The target is an HPt domain-containing protein from Aureispira.

Target sequence: MKLILDLTFIKSVCHDDQDFINEVLDTFLIEMPKDIAQMNQAVTDQDVVIIGRMAHKIKSTLQTLGLFELKELALQIEQLAKVVPPDLSILTLSKEFIKHMDGVYPNAKKLIC

Starting binder sequence: SEEAKRKYQKFKNMALNYARELVREAGFSEEKREEAEDFIDYIEEKIDEFLEEAEESGEKNETKVKLLLANLISELFEDFKKVLEELANQ

Predicted complex (target, then binder):
């Protein structure tokens, strides 16, 4: 699983404005752990609807920051959340996803300068 | 706040300028360029709608709004890249 951020897109949009990039990364480091905690609680509760909603929300931020393998995993979780009747493999997949996210935060911190 | 609004407008303008750069670099015929530029107008419309909704809702967390705006722009550019790829294959 590739856990290194690809800032090519955001840098291209903001013309390498480092203050802007730092603000986005700071926001990511504040907000993503909160979103992951909500997803983790939904896994504990086996609440597939909430798992799917959190996967959808998290996917957008992962795309923005170029975490494309994790984004694809979040997409798979989101798609699995729509299956009727619920496929409880979503719980295992979501736990794996949440664990991978622990490795992302140090890499994001390194990019703040 | 008024300072936050200036920052959002600056980010919006940077995104639109980048989209225009992509169109110029593509080297399309006039017809294809006009179609690509119509999508840029759509991007601007969606950004303006987001900013109006954020202001009307009274959202006070400027950091959250900035991240949500970046996410919206990223999503719009994924669609834009598909449009550019389709035009390039015609």
């Amino acid at each position: 699983m590739k856990l290194i951020l690809d800032l090519t897109f955001i840098k291209s949009v903001c013309h390498d404005d480092q203050d802007f990039i730092n603000e986005v990364l700071d926001t990511f480091l504040i907000e993503m752990p909160k979103d992951i905690a909500q997803m983790n609680q939904a896994v504990t509760d086996q609440d597939v609807v909430i798992i799917g909603r959190m996967a959808h929300k998290i996917k957008s931020t992962l795309q923005t920051l170029g975490l494309f393998e994790l984004k694809e995993l979040a997409l798979q979780i989101e798609q699995l959340a729509k299956v009727v009747p619920p496929d409880l493999s979503i719980l295992t997949l979501s736990k794996e996803f949440i664990k991978h996210m622990d490795g992302v935060y140090p890499n994001a911190k390194k990019l703040i300068c | 706040s008024e300072e936050a609004k200036r920052k959002y407008q600056k980010f919006k303008n940077m995104a639109l300028n980048y989209a225009r750069e992509l169109v110029r670099e593509a080297g399309f015929s006039e017809e294809k360029r006009e179609e690509a530029e119509d999508f840029i107008d759509y991007i601007e419309e969606k950004i303006d709608e987001f900013l109006e909704e954020a202001e009307e809702s009274g959202e006070k967390n400027e950091t959250k709004v900035k991240l949500l705006l970046a996410n919206l722009i990223s999503e719009l550019f994924e669609d834009f890249k598909k449009v550019l790829e389709e035009l390039a294959n015609q």

Every structure and binding outcome described here comes from computation, not from experiment.

## Design 1: Phe11Tyr

Phe11Tyr, in helix 1 of the binder, leaves predicted binding essentially unchanged. Phenylalanine rests against the target's Val13 and Phe20, whereas tyrosine, the same ring with an added hydroxyl, keeps only Phe20. The Val13 contact therefore seems dispensable at this position. The starting binder remains the current lead.

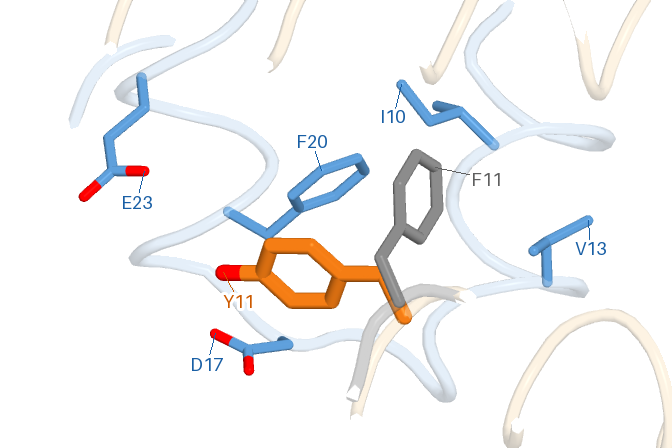
Phe11Tyr, with the old side chain in gray, the new one in orange, and target residues Ile10, Val13, Asp17, Phe20 and Glu23 in blue. Only one of the repeated predictions is pictured each time, with dashes for its possible hydrogen bonds; some don't hold up in repeat predictions, and the text doesn't count them.

## Design 2: Glu75Leu

With Glu75Leu in the binder's helix 3, predicted binding stays about the same. Glutamate forms a hydrogen bond with the target's Ser60, while leucine makes no lasting contact. The bond appears to be worth little, as is common where water can satisfy the same polar groups. Glu75 is retained.

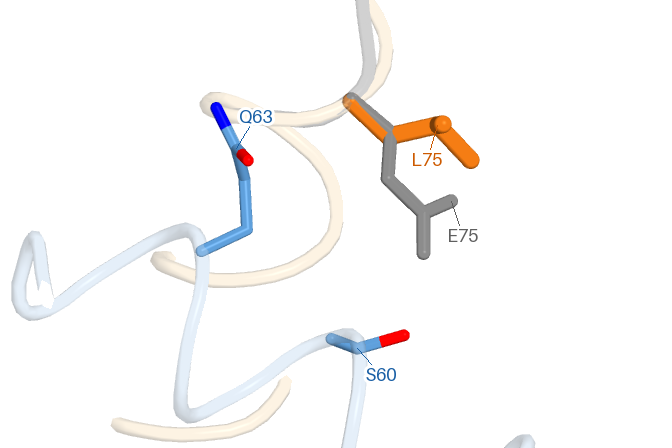
Glu75Leu beside the target's Ser60 and Gln63.

## Design 3: Thr63Lys

Thr63Lys, in helix 3, improves predicted binding and becomes the current lead. Threonine and lysine both lie against the target's Thr27, and elsewhere the binder's Lys10 loses its salt bridge to the target's Asp17. These contacts do not explain the gain. One possibility is that a long, positive side chain suits a stretch of target helix carrying the acidic Glu23 and Glu31.

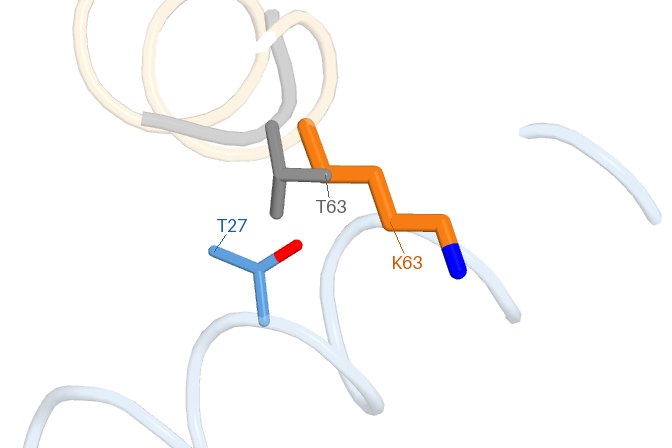
Thr63Lys with the target's Thr27.

## Design 4: Lys66Phe

Predicted binding is effectively unchanged by Lys66Phe in helix 3. Lysine touches the target's Phe20 and Glu23 and forms a salt bridge with the latter. Phenylalanine gives up the charge pair but still touches both and reaches the target's Val24. The binder's Lys7 and Lys10 also meet the target's Phe20, and Lys10 regains its bridge to Asp17. Gains and losses may cancel, and the current lead keeps Lys66.

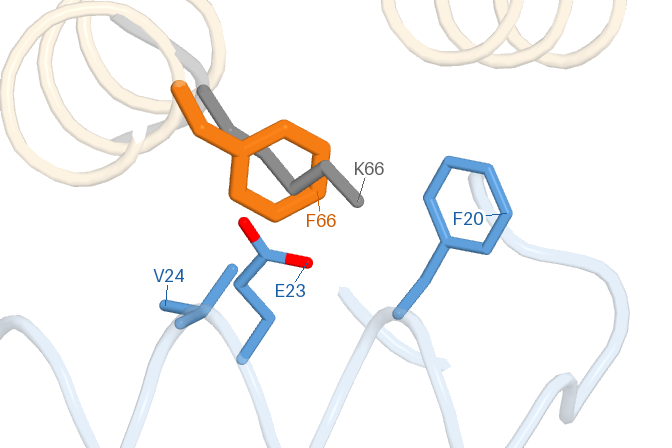
Lys66Phe near the target's Phe20, Glu23 and Val24.

## Design 5: Asn13Glu

Asn13Glu adds a negative charge to the binder's helix 1, and predicted binding is much as before. Neither side chain stays in contact with the target, which probably accounts for the lack of effect. The substitution is not carried forward.

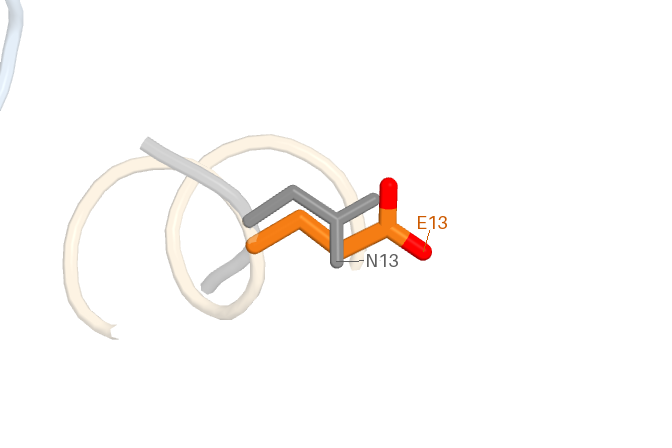
Asn13Glu, with no target residue close enough to be drawn.

## Design 6: Ser74Gly

Ser74Gly, in helix 3, reduces predicted binding. Serine sits against the target's Phe9 and Thr64, while glycine only grazes Phe9. Removing the side chain probably leaves this patch uncovered, and glycine's flexibility may also destabilize the helix. The current lead keeps serine.

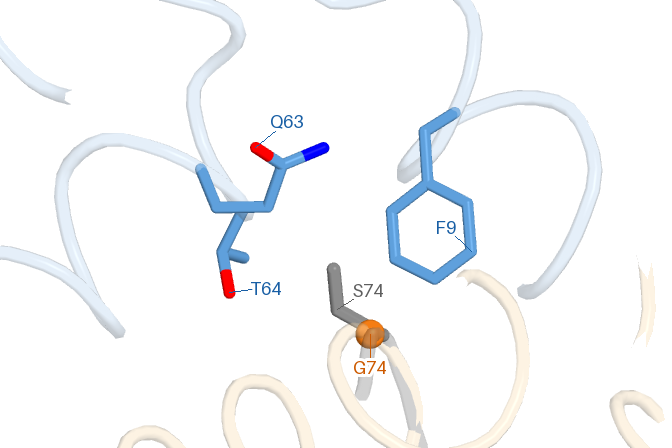
Ser74Gly with the target's Phe9, Gln63 and Thr64.

## Design 7: Ala70Leu

After Ala70Leu in helix 3, predicted binding is practically unchanged. Alanine scarcely reaches the target's Ile10 and Thr64, whereas leucine settles against both and against Val24. Filling a largely hydrophobic space often helps, but here the cost of fitting the larger side chain may offset the added contact. Ala70 stays.

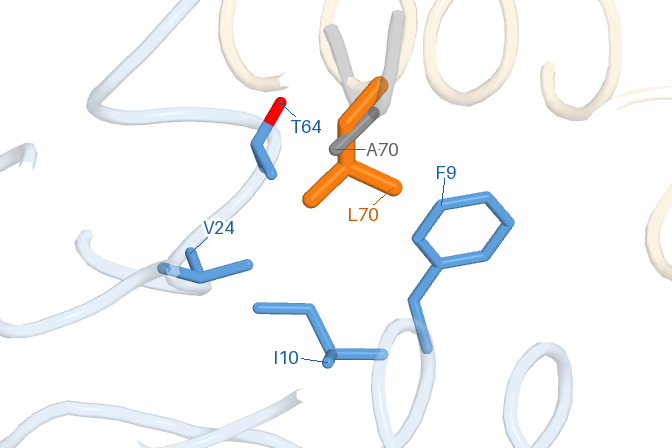
Ala70Leu among the target's Phe9, Ile10, Val24 and Thr64.

## Design 8: Lys10Asn

The helix 1 substitution Lys10Asn makes no appreciable difference to predicted binding. In the current lead, Lys10 only brushes the target's Asp17, and asparagine has no stable partner at all. There seems to be little interaction to lose, and the substitution is not adopted.

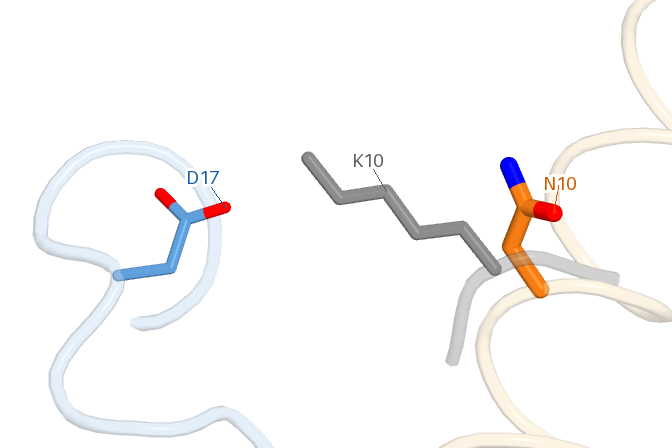
Lys10Asn with the target's Asp17.

## Design 9: Phe11Trp

Predicted binding is reduced by Phe11Trp in helix 1. Tryptophan keeps the contact with the target's Phe20 but loses Val13. The binder's Lys66 also parts from Phe20, although Lys10 recovers its salt bridge to the target's Asp17. Since tyrosine loses Val13 without penalty, a likelier cause is that the bulkier indole disturbs the local fit. Phe11 is retained.

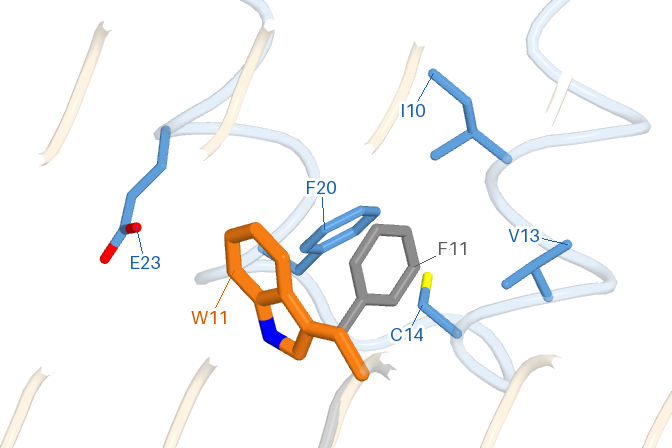
Phe11Trp with the target's Ile10, Val13, Cys14, Phe20 and Glu23.

## Design 10: Ala70Phe

Ala70Phe, in helix 3, greatly reduces predicted binding. In place of alanine's light touch on the target's Ile10 and Thr64, the ring contacts Phe20, and the binder's Phe11 loses the target's Val13. Given that leucine is tolerated, the space probably accepts a flexible aliphatic group but is too tight for a rigid ring. The current lead stands.

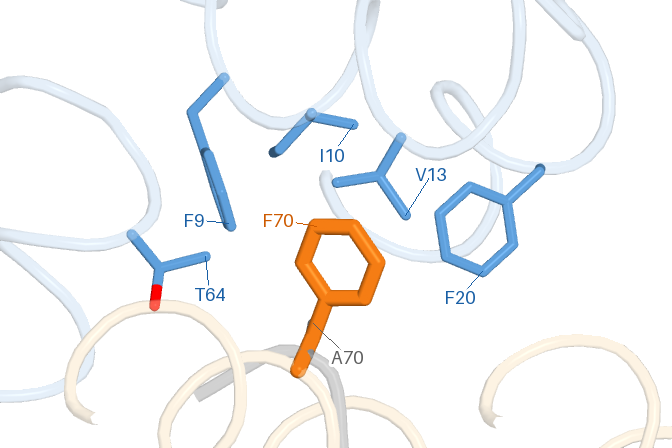
Ala70Phe among the target's Phe9, Ile10, Val13, Phe20 and Thr64.

## Design 11: Glu75Ala

Glu75Ala shortens a helix 3 side chain and leaves predicted binding about the same. The hydrogen bond to the target's Ser60 disappears with nothing in its place. As with leucine, the result suggests that this bond contributes little. Glu75 stays in the current lead.

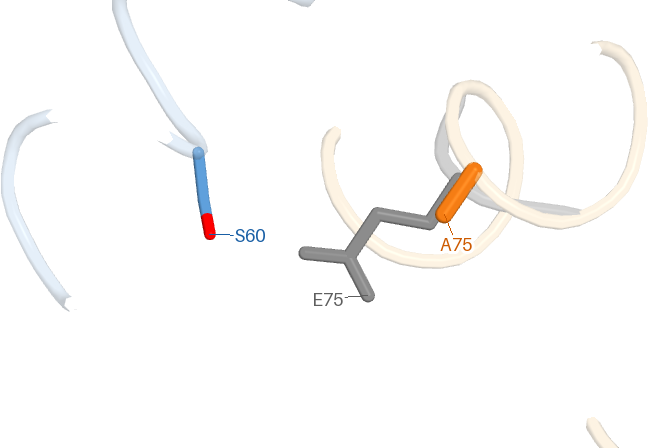
Glu75Ala beside the target's Ser60.

## Design 12: Ser74Tyr

With Ser74Tyr in helix 3, predicted binding is improved. Tyrosine keeps serine's contacts with the target's Phe9 and Thr64 and extends to Gln63. Nearby, the binder's Ile73 now meets Phe9, and its Glu75 switches hydrogen-bond partner from the target's Ser60 to Gln63. A broad aromatic ring plausibly covers this partly hydrophobic, partly polar patch more fully. The current lead now carries Lys63 and Tyr74.

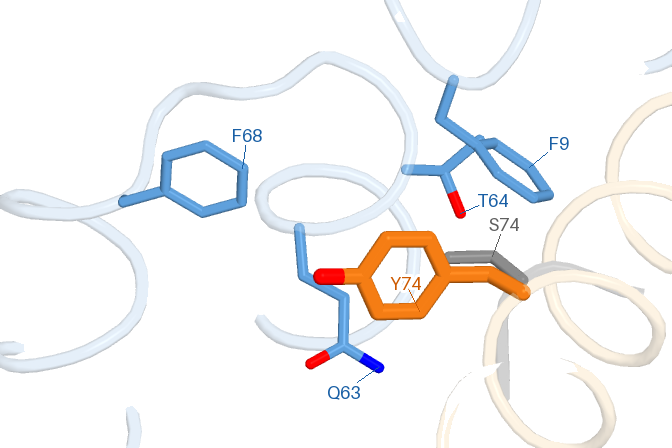
Ser74Tyr with the target's Phe9, Gln63, Thr64 and Phe68.

## Design 13: Tyr74Ala

Tyr74Ala, at the same position, reduces predicted binding. Alanine still touches the target's Phe9 and Thr64 but not Gln63. The binder's Ile73 loses Phe9, its Glu75 loses the bond to Gln63, and nonpolar contact with the target's Thr61 passes from the binder's Leu67 to Asn71. Together with the glycine result, this supports the idea that position 74 rewards surface coverage. Tyr74 is kept.

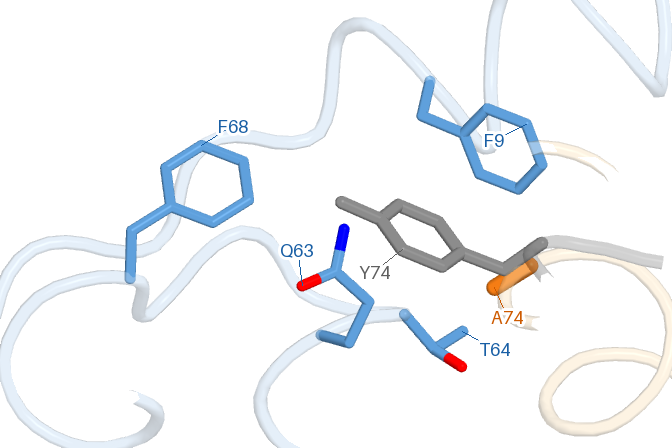
Tyr74Ala with the target's Phe9, Gln63, Thr64 and Phe68.

## Design 14: Asn71Ile

Predicted binding is reduced when helix 3 takes Asn71Ile. Asparagine lies against the target's Ser60 and hydrogen-bonds to Thr61 and Thr64. Isoleucine touches Ser60 and Thr61, but its side chain cannot pair with the threonine hydroxyls, which is the likely cost. Among other shifts, the binder's Glu75 loses its bond to the target's Gln63, and its Lys7 gains a salt bridge to the target's Glu23. Asn71 stays.

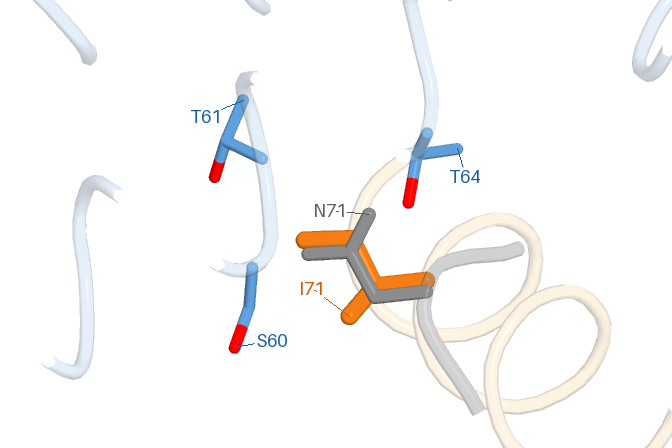
Asn71Ile near the target's Ser60, Thr61 and Thr64.

## Design 15: Phe11Trp

Phe11Trp in helix 1, now made alongside Tyr74, again reduces predicted binding. On the target, tryptophan keeps Phe20 and trades Val13 for Glu23. The binder's Met14 and Lys63 lose contact with the target's His15 and Glu23, respectively. A new salt bridge from the binder's Lys7 to Glu23 and a backbone hydrogen bond between Lys63 and the target's Thr27 apparently do not compensate. The same result in two backgrounds suggests that the indole is too large, and Phe11 remains.

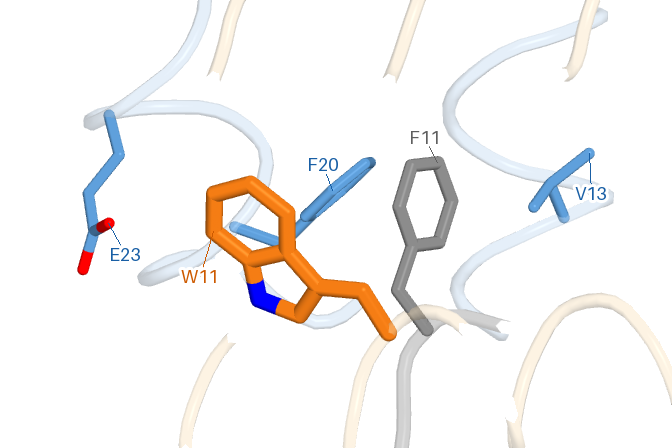
Phe11Trp with the target's Val13, Phe20 and Glu23.

## Design 16: Leu67Arg

With Leu67Arg in helix 3, predicted binding is sharply reduced. Leucine rests on the target's Thr27 and Thr61. Arginine keeps Thr61 and forms a salt bridge with the target's Asp35, but it leaves Thr27 and brings its positive charge close to the target's Lys57. Repulsion and the cost of partly burying a charge probably outweigh the new bridge. The current lead keeps leucine.

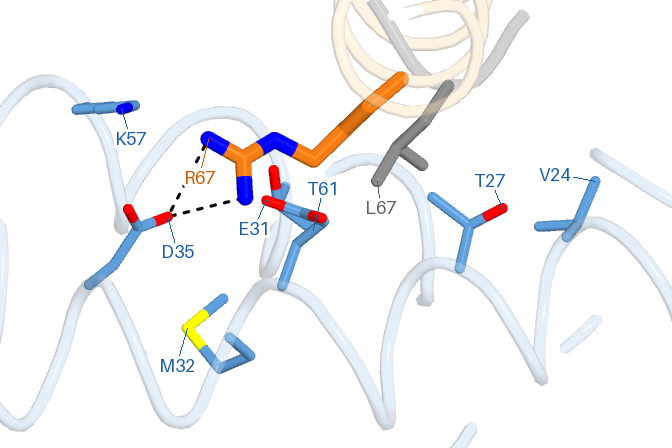
Leu67Arg with target residues including Thr27, Asp35, Lys57 and Thr61.

## Design 17: Asn71Leu

Asn71Leu, in helix 3, reduces predicted binding by a large margin. Leucine touches the target's Ser60, Thr61 and Thr64, yet makes none of asparagine's hydrogen bonds, and the binder's Leu67 loses Thr61. As with isoleucine, covering hydroxyls without offering them a partner appears costly. The contacts do not clearly explain why leucine fares worse than isoleucine. Asn71 is retained.

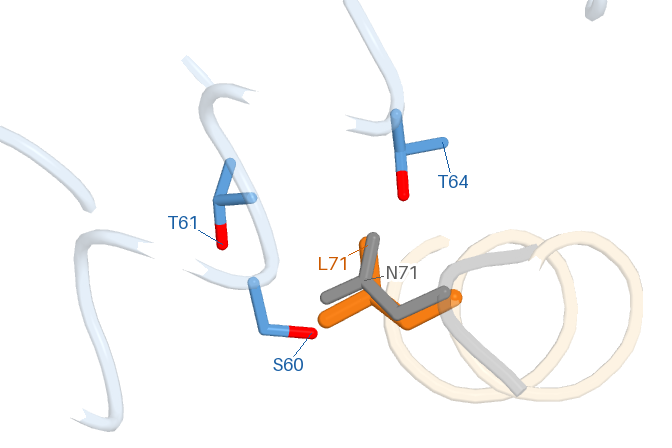
Asn71Leu near the target's Ser60, Thr61 and Thr64.

## Design 18: Leu67Tyr

Leu67Tyr, in helix 3, improves predicted binding and becomes the current lead. Tyrosine preserves leucine's contacts with the target's Thr27 and Thr61 and adds Phe28 and Glu31. Elsewhere, the binder's Met14 gains the target's Phe20, while its Lys63 leaves Thr27. The ring likely helps by spanning more of this surface without the charge that arginine brings.

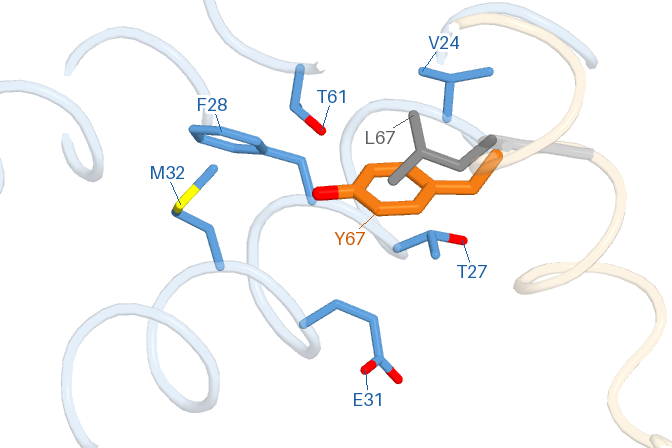
Leu67Tyr with target residues including Thr27, Phe28, Glu31 and Thr61.

## What the predictions favor

The best design combines Thr63Lys, Leu67Tyr and Ser74Tyr, and its predicted binding is greatly improved over the start.

Final binder sequence: SEEAKRKYQKFKNMALNYARELVREAGFSEEKREEAEDFIDYIEEKIDEFLEEAEESGEKNEKKVKYLLANLIYELFEDFKKVLEELANQ

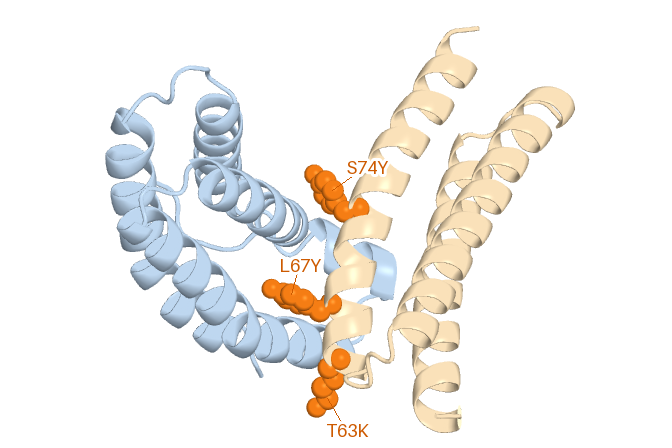
The whole final complex, with the target in pale blue, the binder in pale orange, and side chains that differ from the start as orange spheres.

The predictions favor a binder whose helix 3 presents a polar residue between two aromatic ones. Asn71 supplies hydrogen bonds to the target's Thr61 and Thr64. On one side, Tyr67 covers the target's Thr27, Phe28, Glu31 and Thr61, and on the other, Tyr74 covers its Phe9, Gln63 and Thr64. Lysine is preferred to threonine at binder position 63, though the reason is uncertain. In helix 1, position 11 suits a ring the size of phenylalanine or tyrosine against the target's Phe20. The binder's Met14, Tyr18, Ile73 and Phe77 also line the interface, but no substitution tests their importance.

The substitutions tried at binder positions 10, 13, 66 and 75 matter little, even when they remove a salt bridge or hydrogen bond. What the predictions disfavor is an aliphatic replacement for Asn71, arginine at 67, glycine or alanine at 74, and excess bulk where room seems limited: tryptophan at 11, or phenylalanine at 70, where alanine is enough.